The target is phosphoribosyl-AMP cyclohydrolase.

Target sequence: MNKLSDYITFNSDGLVPVIAQEYKSNIVLMLAYASKEALDYTVETGKATYFSRSRNKIWCKGEESGNYQQIVDIRIDCDNDTVLYIVKLMGLKAACHTGHKSCFYTSYKENSLIENDKKLYFSPEDVYKK

Starting nanobody sequence: EVQLLESGGGEVQPGGSLRLSCAASGFEVLFNVMSWYRQAPGKQREWVSTILVLGQTKYAESVKGRFTISRDNAKNTLYLQMSSLRAEDTAVYYCAKLEYHFSLPGQIVGSWGQGTLVTVKP

This is the structural model for those sequences.
Amino acid sequence: MNKLSDYITFNSDGLVPVIAQEYKSNIVLMLAYASKEALDYTVETGKATYFSRSRNKIWCKGEESGNYQQIVDIRIDCDNDTVLYIVKLMGLKAACHTGHKSCFYTSYKENSLIENDKKLYFSPEDVYKK
Amino acid sequence: EVQLLESGGGEVQPGGSLRLSCAASGFEVLFNVMSWYRQAPGKQREWVSTILVLGQTKYAESVKGRFTISRDNAKNTLYLQMSSLRAEDTAVYYCAKLEYHFSLPGQIVGSWGQGTLVTVKP
Repeated sequence: MNKLSDYITFNSDGLVPVIAQEYKSNIVLMLAYASKEALDYTVETGKATYFSRSRNKIWCKGEESGNYQQIVDIRIDCDNDTVLYIVKLMGLKAACHTGHKSCFYTSYKENSLIENDKKLYFSPEDVYKK
Repeated sequence: EVQLLESGGGEVQPGGSLRLSCAASGFEVLFNVMSWYRQAPGKQREWVSTILVLGQTKYAESVKGRFTISRDNAKNTLYLQMSSLRAEDTAVYYCAKLEYHFSLPGQIVGSWGQGTLVTVKP
């Protein structure tokens, strides 16, 4: 029996890039990385799990806060070196630590960066202060 | 509110078959890890089978090859097809919605049904 991680071409750090995309809306939410352990945990639990390069460990995004990403589907690109998590956003329904739904809330337009989505689903100061 | 209602239990002769159903409400069976457990008289509740979100199935050694877990997304229902039943399969069968906690060991049952009795006659 083959695990998802058995089909993946990991990079030299033992990681694979993972895109999270919202179910039904198809909004691209974020890009992060996953180890073999993170992918295995994701399949086992149905909760999107990543590898934190800054903390050098896996984390199930939002598990403690209830703002987790529930797996609907997992897809692999044609070269098996990128993973796509199709997810439902739970809790406050924001994927970005800034409070935005998506981490891709800034556009390049006419030689400038402009914020394309100003809606905050939570205040980062309220969540991360303490 | 999460609710789980089992049905399909009854009396059966050795070697017979039954199909248990678990109608779920308050969540989507398709997107959750679901399990069957059973409890024989005077014994502790034991794990029988699990289906993962992406369709992988797992079975206790005592039921492998005889029981099949499945689900029907349109009906939001979990099933356990039981065949080649034996006296030791006599138990109350429970549907369970599992929860996983990264900071806790193993699988944790988040919700139970009320159970359905299966009796395999001697």

Every structure and binding outcome here is a computed prediction, with nothing measured in the lab.

## Mutant 1: K58R

Q: The binder's K58, in CDR2, forms a salt bridge with target E44. Does binding survive K58R intact?

A: Yes, predicted binding is about the same. Arginine keeps the bridge, so either positive side chain seems to serve. The starting sequence remains the working design.

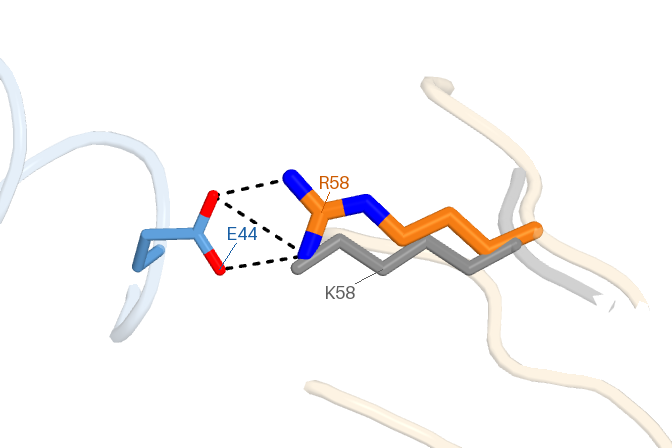
K58R beside target E44, with the old side chain gray, the new one orange and target residues blue. Throughout, dashed lines are the polar contacts of just the one model drawn; the description keeps to bonds found in a majority of the models.

## Mutant 2: H101R

Q: H101, in CDR3, only grazes target E63. After H101R, does binding go down?

A: No, it stays level in the prediction. Arginine finds no lasting partner, despite the nearby negative charge. H101 stays.

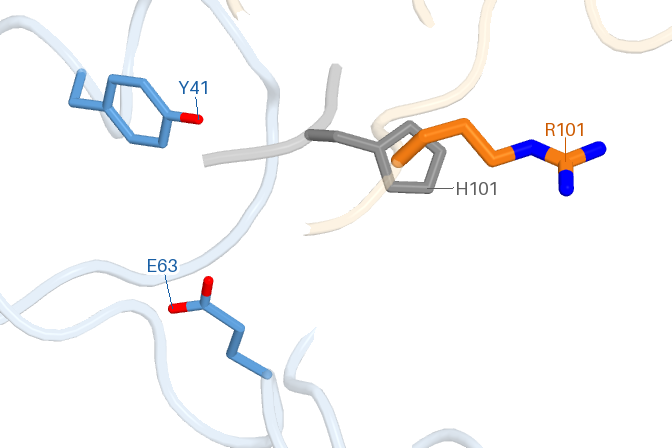
H101R with target Y41 and E63.

## Mutant 3: F102L

Q: F102, in CDR3, rests against target Y41 and I58 and makes a backbone hydrogen bond to target E63. With F102L as the only difference, would binding remain the same?

A: No, it is predicted to increase. Leucine keeps those contacts and also packs against target W59, C60 and E63. Its branched side chain may fit this patch better than a flat ring. F102L enters the working design.

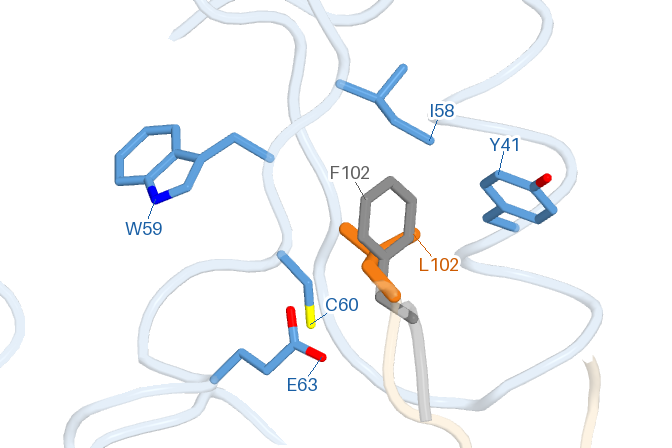
F102L with target Y41, I58, W59, C60 and E63.

## Mutant 4: E99Q

Q: E99, in CDR3, forms a salt bridge with target K47. Does binding hold up under E99Q?

A: Yes, modelled binding is essentially intact. Neutral glutamine makes no steady target contact, which suggests the bridge contributes little. E99 stays.

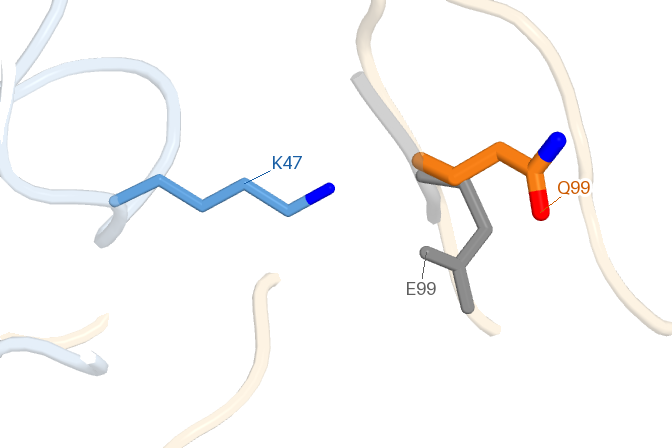
E99Q with target K47.

## Mutant 5: H101R beside L102

Q: With leucine next door, the binder's H101 now packs against target E63. Does H101R lower binding in this setting?

A: No, the prediction is again level. Arginine lies against the same glutamate without forming a salt bridge, so its charge appears to add nothing. Histidine is retained.

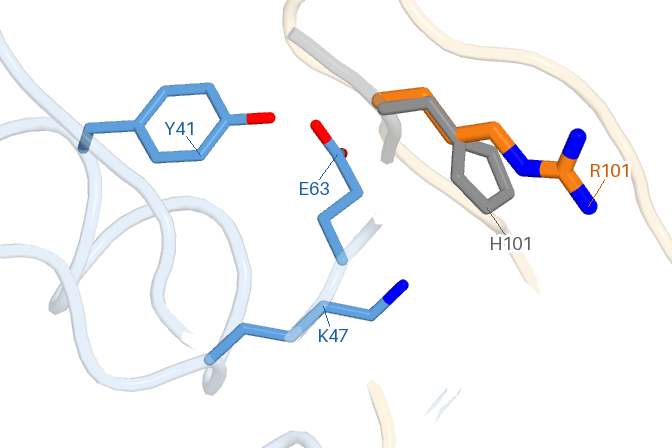
H101R with target Y41, K47 and E63.

## Mutant 6: V33Q

Q: V33, in CDR1, sits against T45 on a target helix. If V33Q were the only change, would binding be the same?

A: No, predicted binding falls sharply. The nanobody can no longer be placed with confidence. Glutamine is probably too long or too polar for this spot, and valine stays.

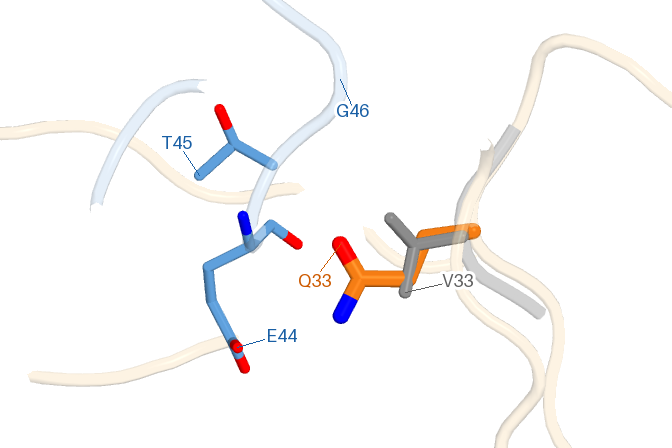
V33Q with target E44, T45 and G46.

## Mutant 7: E99G

Q: The binder's E99 still pairs with target K47. Does binding come through E99G intact?

A: No, it is predicted to weaken. The bridge goes, and binder Y100 loses its backbone hydrogen bond to target K47 while gaining contact with target Y41. Since glutamine gives up the bridge harmlessly, the likelier cause is glycine loosening the loop. E99 stays.

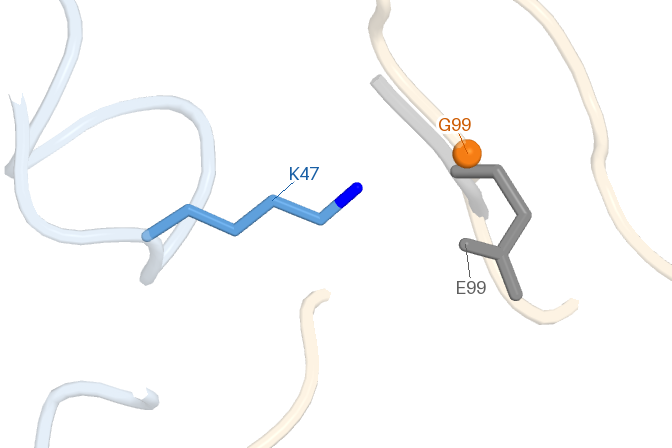
E99G with target K47.

## Mutant 8: Q107Y

Q: Q107, in CDR3, has no stable contact with the target. After Q107Y, does binding drop?

A: Yes, computed binding drops. Tyrosine finds no partner either. Binder Y100 gains contact with target Y41 but loses its backbone bond to target K47, while binder L52 and L102 lose touch with target V43 and C60, respectively. The ring may be shifting the loop, and the mutation is set aside.

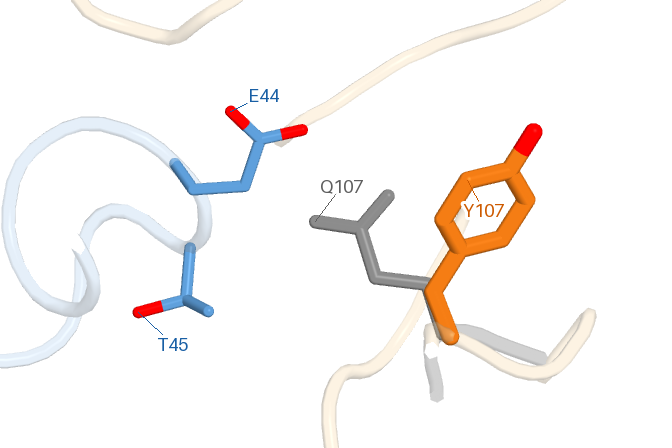
Q107Y with target E44 and T45.

## Mutant 9: L54K

Q: L54, in CDR2, lies against D73 and I74 on a target strand. Would binding stay the same with L54K alone?

A: No, it is expected to decrease greatly, and no reliable pose emerges. Lysine might seem a match for target D73, but placing a charge against hydrophobic target I74 probably costs more than it earns. Leucine stays.

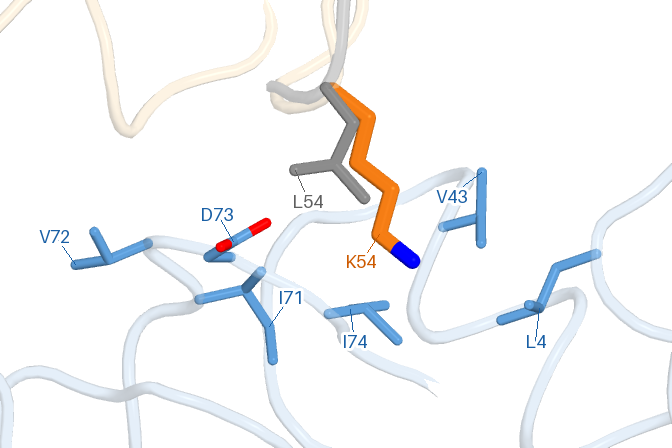
L54K laid onto the earlier design's pose, with target L4, V43 and I71 through I74.

## Mutant 10: V33Y

Q: The binder's V33 touches target T45. Does binding survive V33Y?

A: No, it weakens severely in the prediction, leaving the pose uncertain. With glutamine and tyrosine both faring badly, room beside the helix looks limited. Valine is kept.

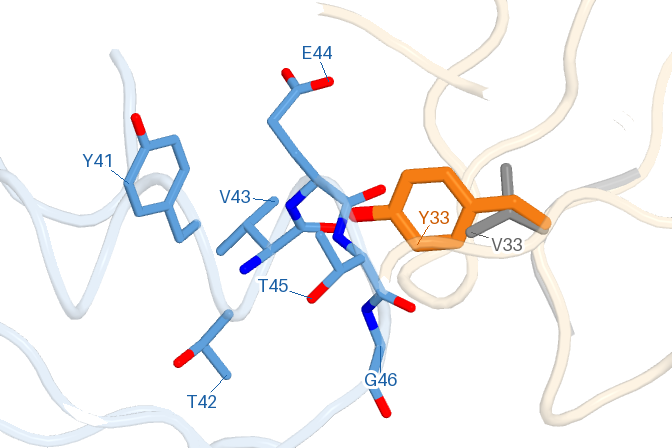
V33Y laid onto the earlier design's pose, with target Y41 through G46.

## Mutant 11: L102I

Q: The binder's L102 nestles among target Y41, I58, W59, C60 and E63. Does binding go down after L102I?

A: No, modelled binding stays level. Isoleucine keeps that packing and the backbone bond to target E63, and adds one to target Y41. Either branched shape apparently fills the space, and leucine stays.

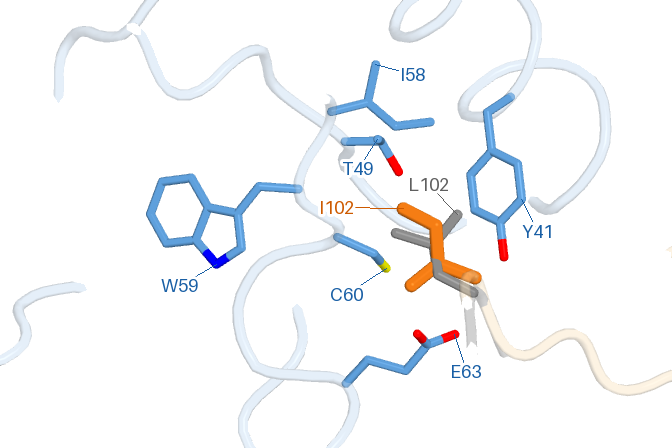
L102I with target Y41, T49, I58, W59, C60 and E63.

## Mutant 12: L102G

Q: The binder's L102 covers that same patch. If L102G were the only difference, would binding be unchanged?

A: No, it is predicted to decrease. Glycine merely brushes target E63. Binder L104 now meets target Y41 and I58, and binder N32 hydrogen-bonds to target Q70, but these seem not to replace the lost packing. Leucine is retained.

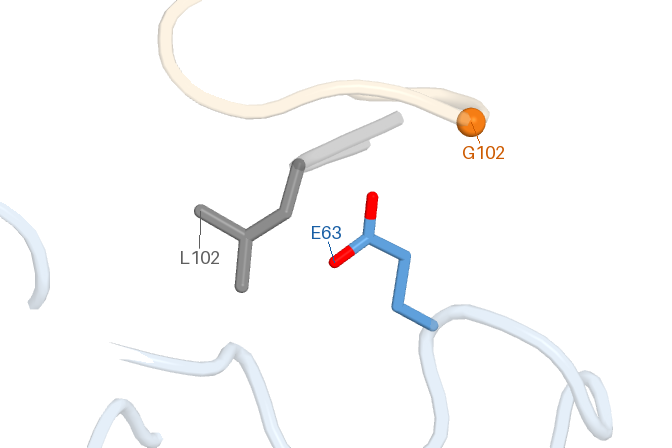
L102G with target E63, the old binder laid onto the new pose.

## Mutant 13: V53H

Q: V53, in CDR2, fits against target G46 and I71. Does binding withstand V53H?

A: No, computed binding is far weaker, with no dependable pose. Glycine lets a partner come close to the target backbone, where a larger, polar ring probably cannot fit. Valine stays.

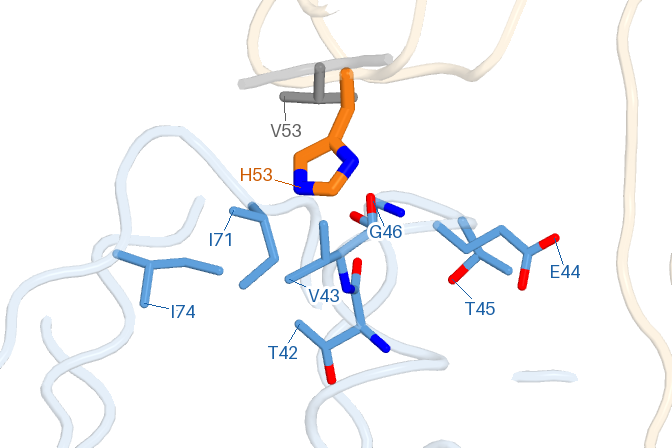
V53H with target T42 through G46, I71 and I74.

## Mutant 14: Q107L

Q: The binder's Q107 has no steady partner on the target. After Q107L, does binding decline?

A: Yes, predicted binding declines. Leucine reaches target T45, but binder Y100 again loses its backbone bond to target K47. The new contact may come at the expense of the loop's shape, and the mutation is not kept.

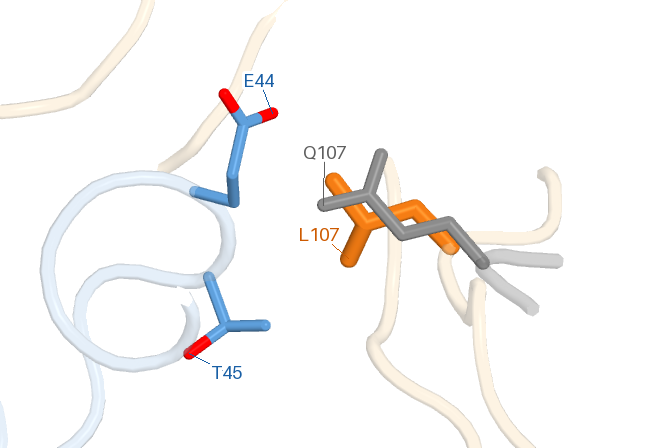
Q107L with target E44 and T45.

## Mutant 15: Q107P

Q: If that same unengaged glutamine became proline, with Q107P the only change, would binding remain the same?

A: No, it is predicted to increase greatly. Proline makes no steady target contact either, so contacts do not explain the gain. Its ring restricts the backbone and might hold CDR3 in a favorable shape, which tyrosine and leucine would not. Q107P joins the working design.

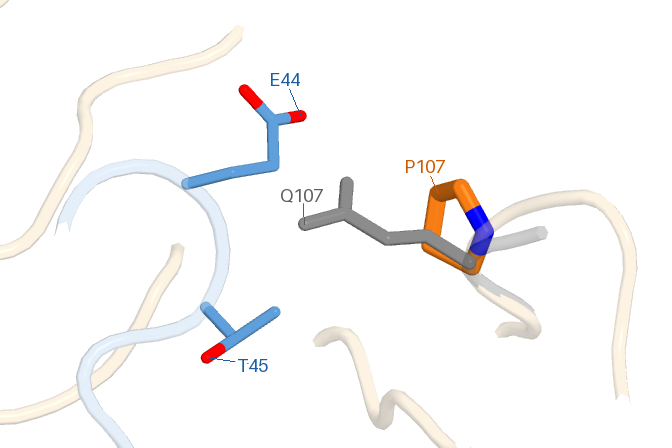
Q107P with target E44 and T45.

## Mutant 16: L54N

Q: The binder's L54 now rests on target I71 and I74. Does binding survive L54N intact?

A: No, modelled binding weakens sharply, and the pose becomes unreliable. Asparagine, like lysine, is probably too polar for these isoleucines. Leucine stays.

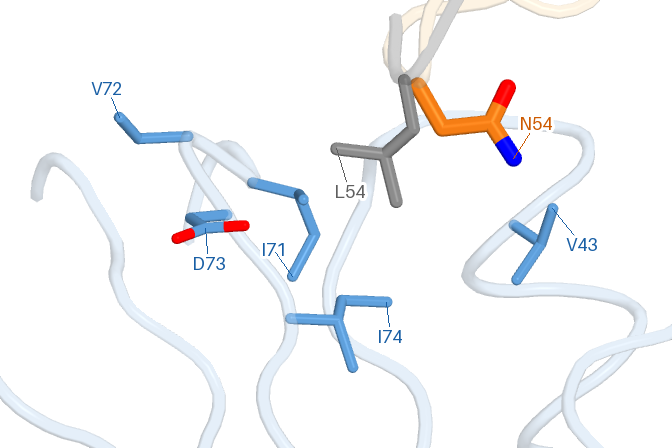
L54N laid onto the earlier design's pose, with target V43 and I71 through I74.

## Mutant 17: K58S

Q: The binder's K58 still bridges to target E44. After K58S, does binding go down?

A: Yes, it goes down in the prediction. Short, neutral serine has no lasting target contact. Given that arginine is tolerated, this salt bridge appears to matter. Lysine stays.

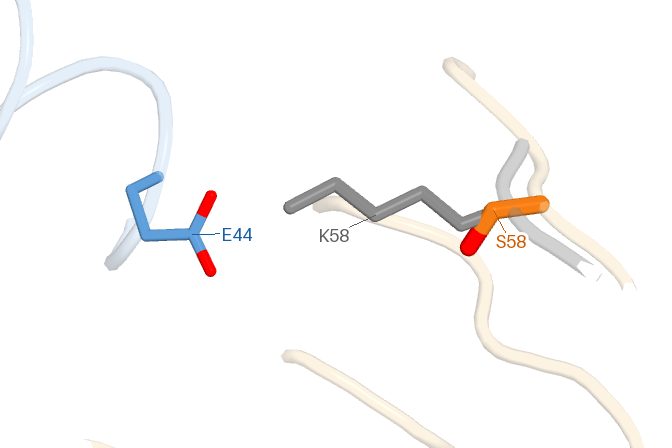
K58S with target E44.

## What this target wants

The best design of the series carries F102L/Q107P. Its predicted binding is far better than the starting nanobody's, and its interface is modelled with moderate confidence.

Final sequence: EVQLLESGGGEVQPGGSLRLSCAASGFEVLFNVMSWYRQAPGKQREWVSTILVLGQTKYAESVKGRFTISRDNAKNTLYLQMSSLRAEDTAVYYCAKLEYHLSLPGPIVGSWGQGTLVTVKP

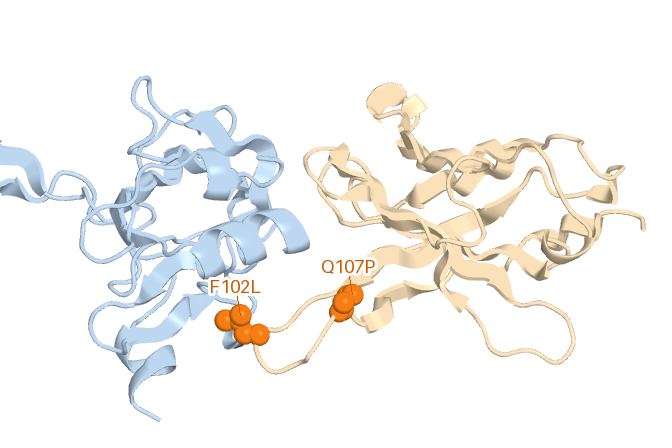
The final complex, with the target pale blue, the binder pale orange and the F102L/Q107P side chains as orange spheres.

The predictions favor compact hydrophobic side chains in CDR1 and CDR2: binder V33 against target T45, binder V53 against target G46 and I71, and binder L54 against target I71 and I74. They also favor lysine or arginine at binder position 58, facing target E44. Binder E28 bridges to target K88, binder F31 contacts target Q70, V72 and K88, and binder L52 touches target E44, though no mutant tests these positions.

In CDR3, the predictions favor leucine or isoleucine at 102, covering the patch around target Y41 and I58, and proline at 107. Binder Y100's backbone bond to target K47 looks worth preserving, since its loss repeatedly accompanies weaker predicted binding. Charge seems to matter little at binder positions 99 and 101.

On this computed evidence, the things to avoid in the binder are larger side chains at 33 and 53, polar or charged ones at 54, serine at 58, glycine at 99 or 102, and tyrosine or leucine at 107.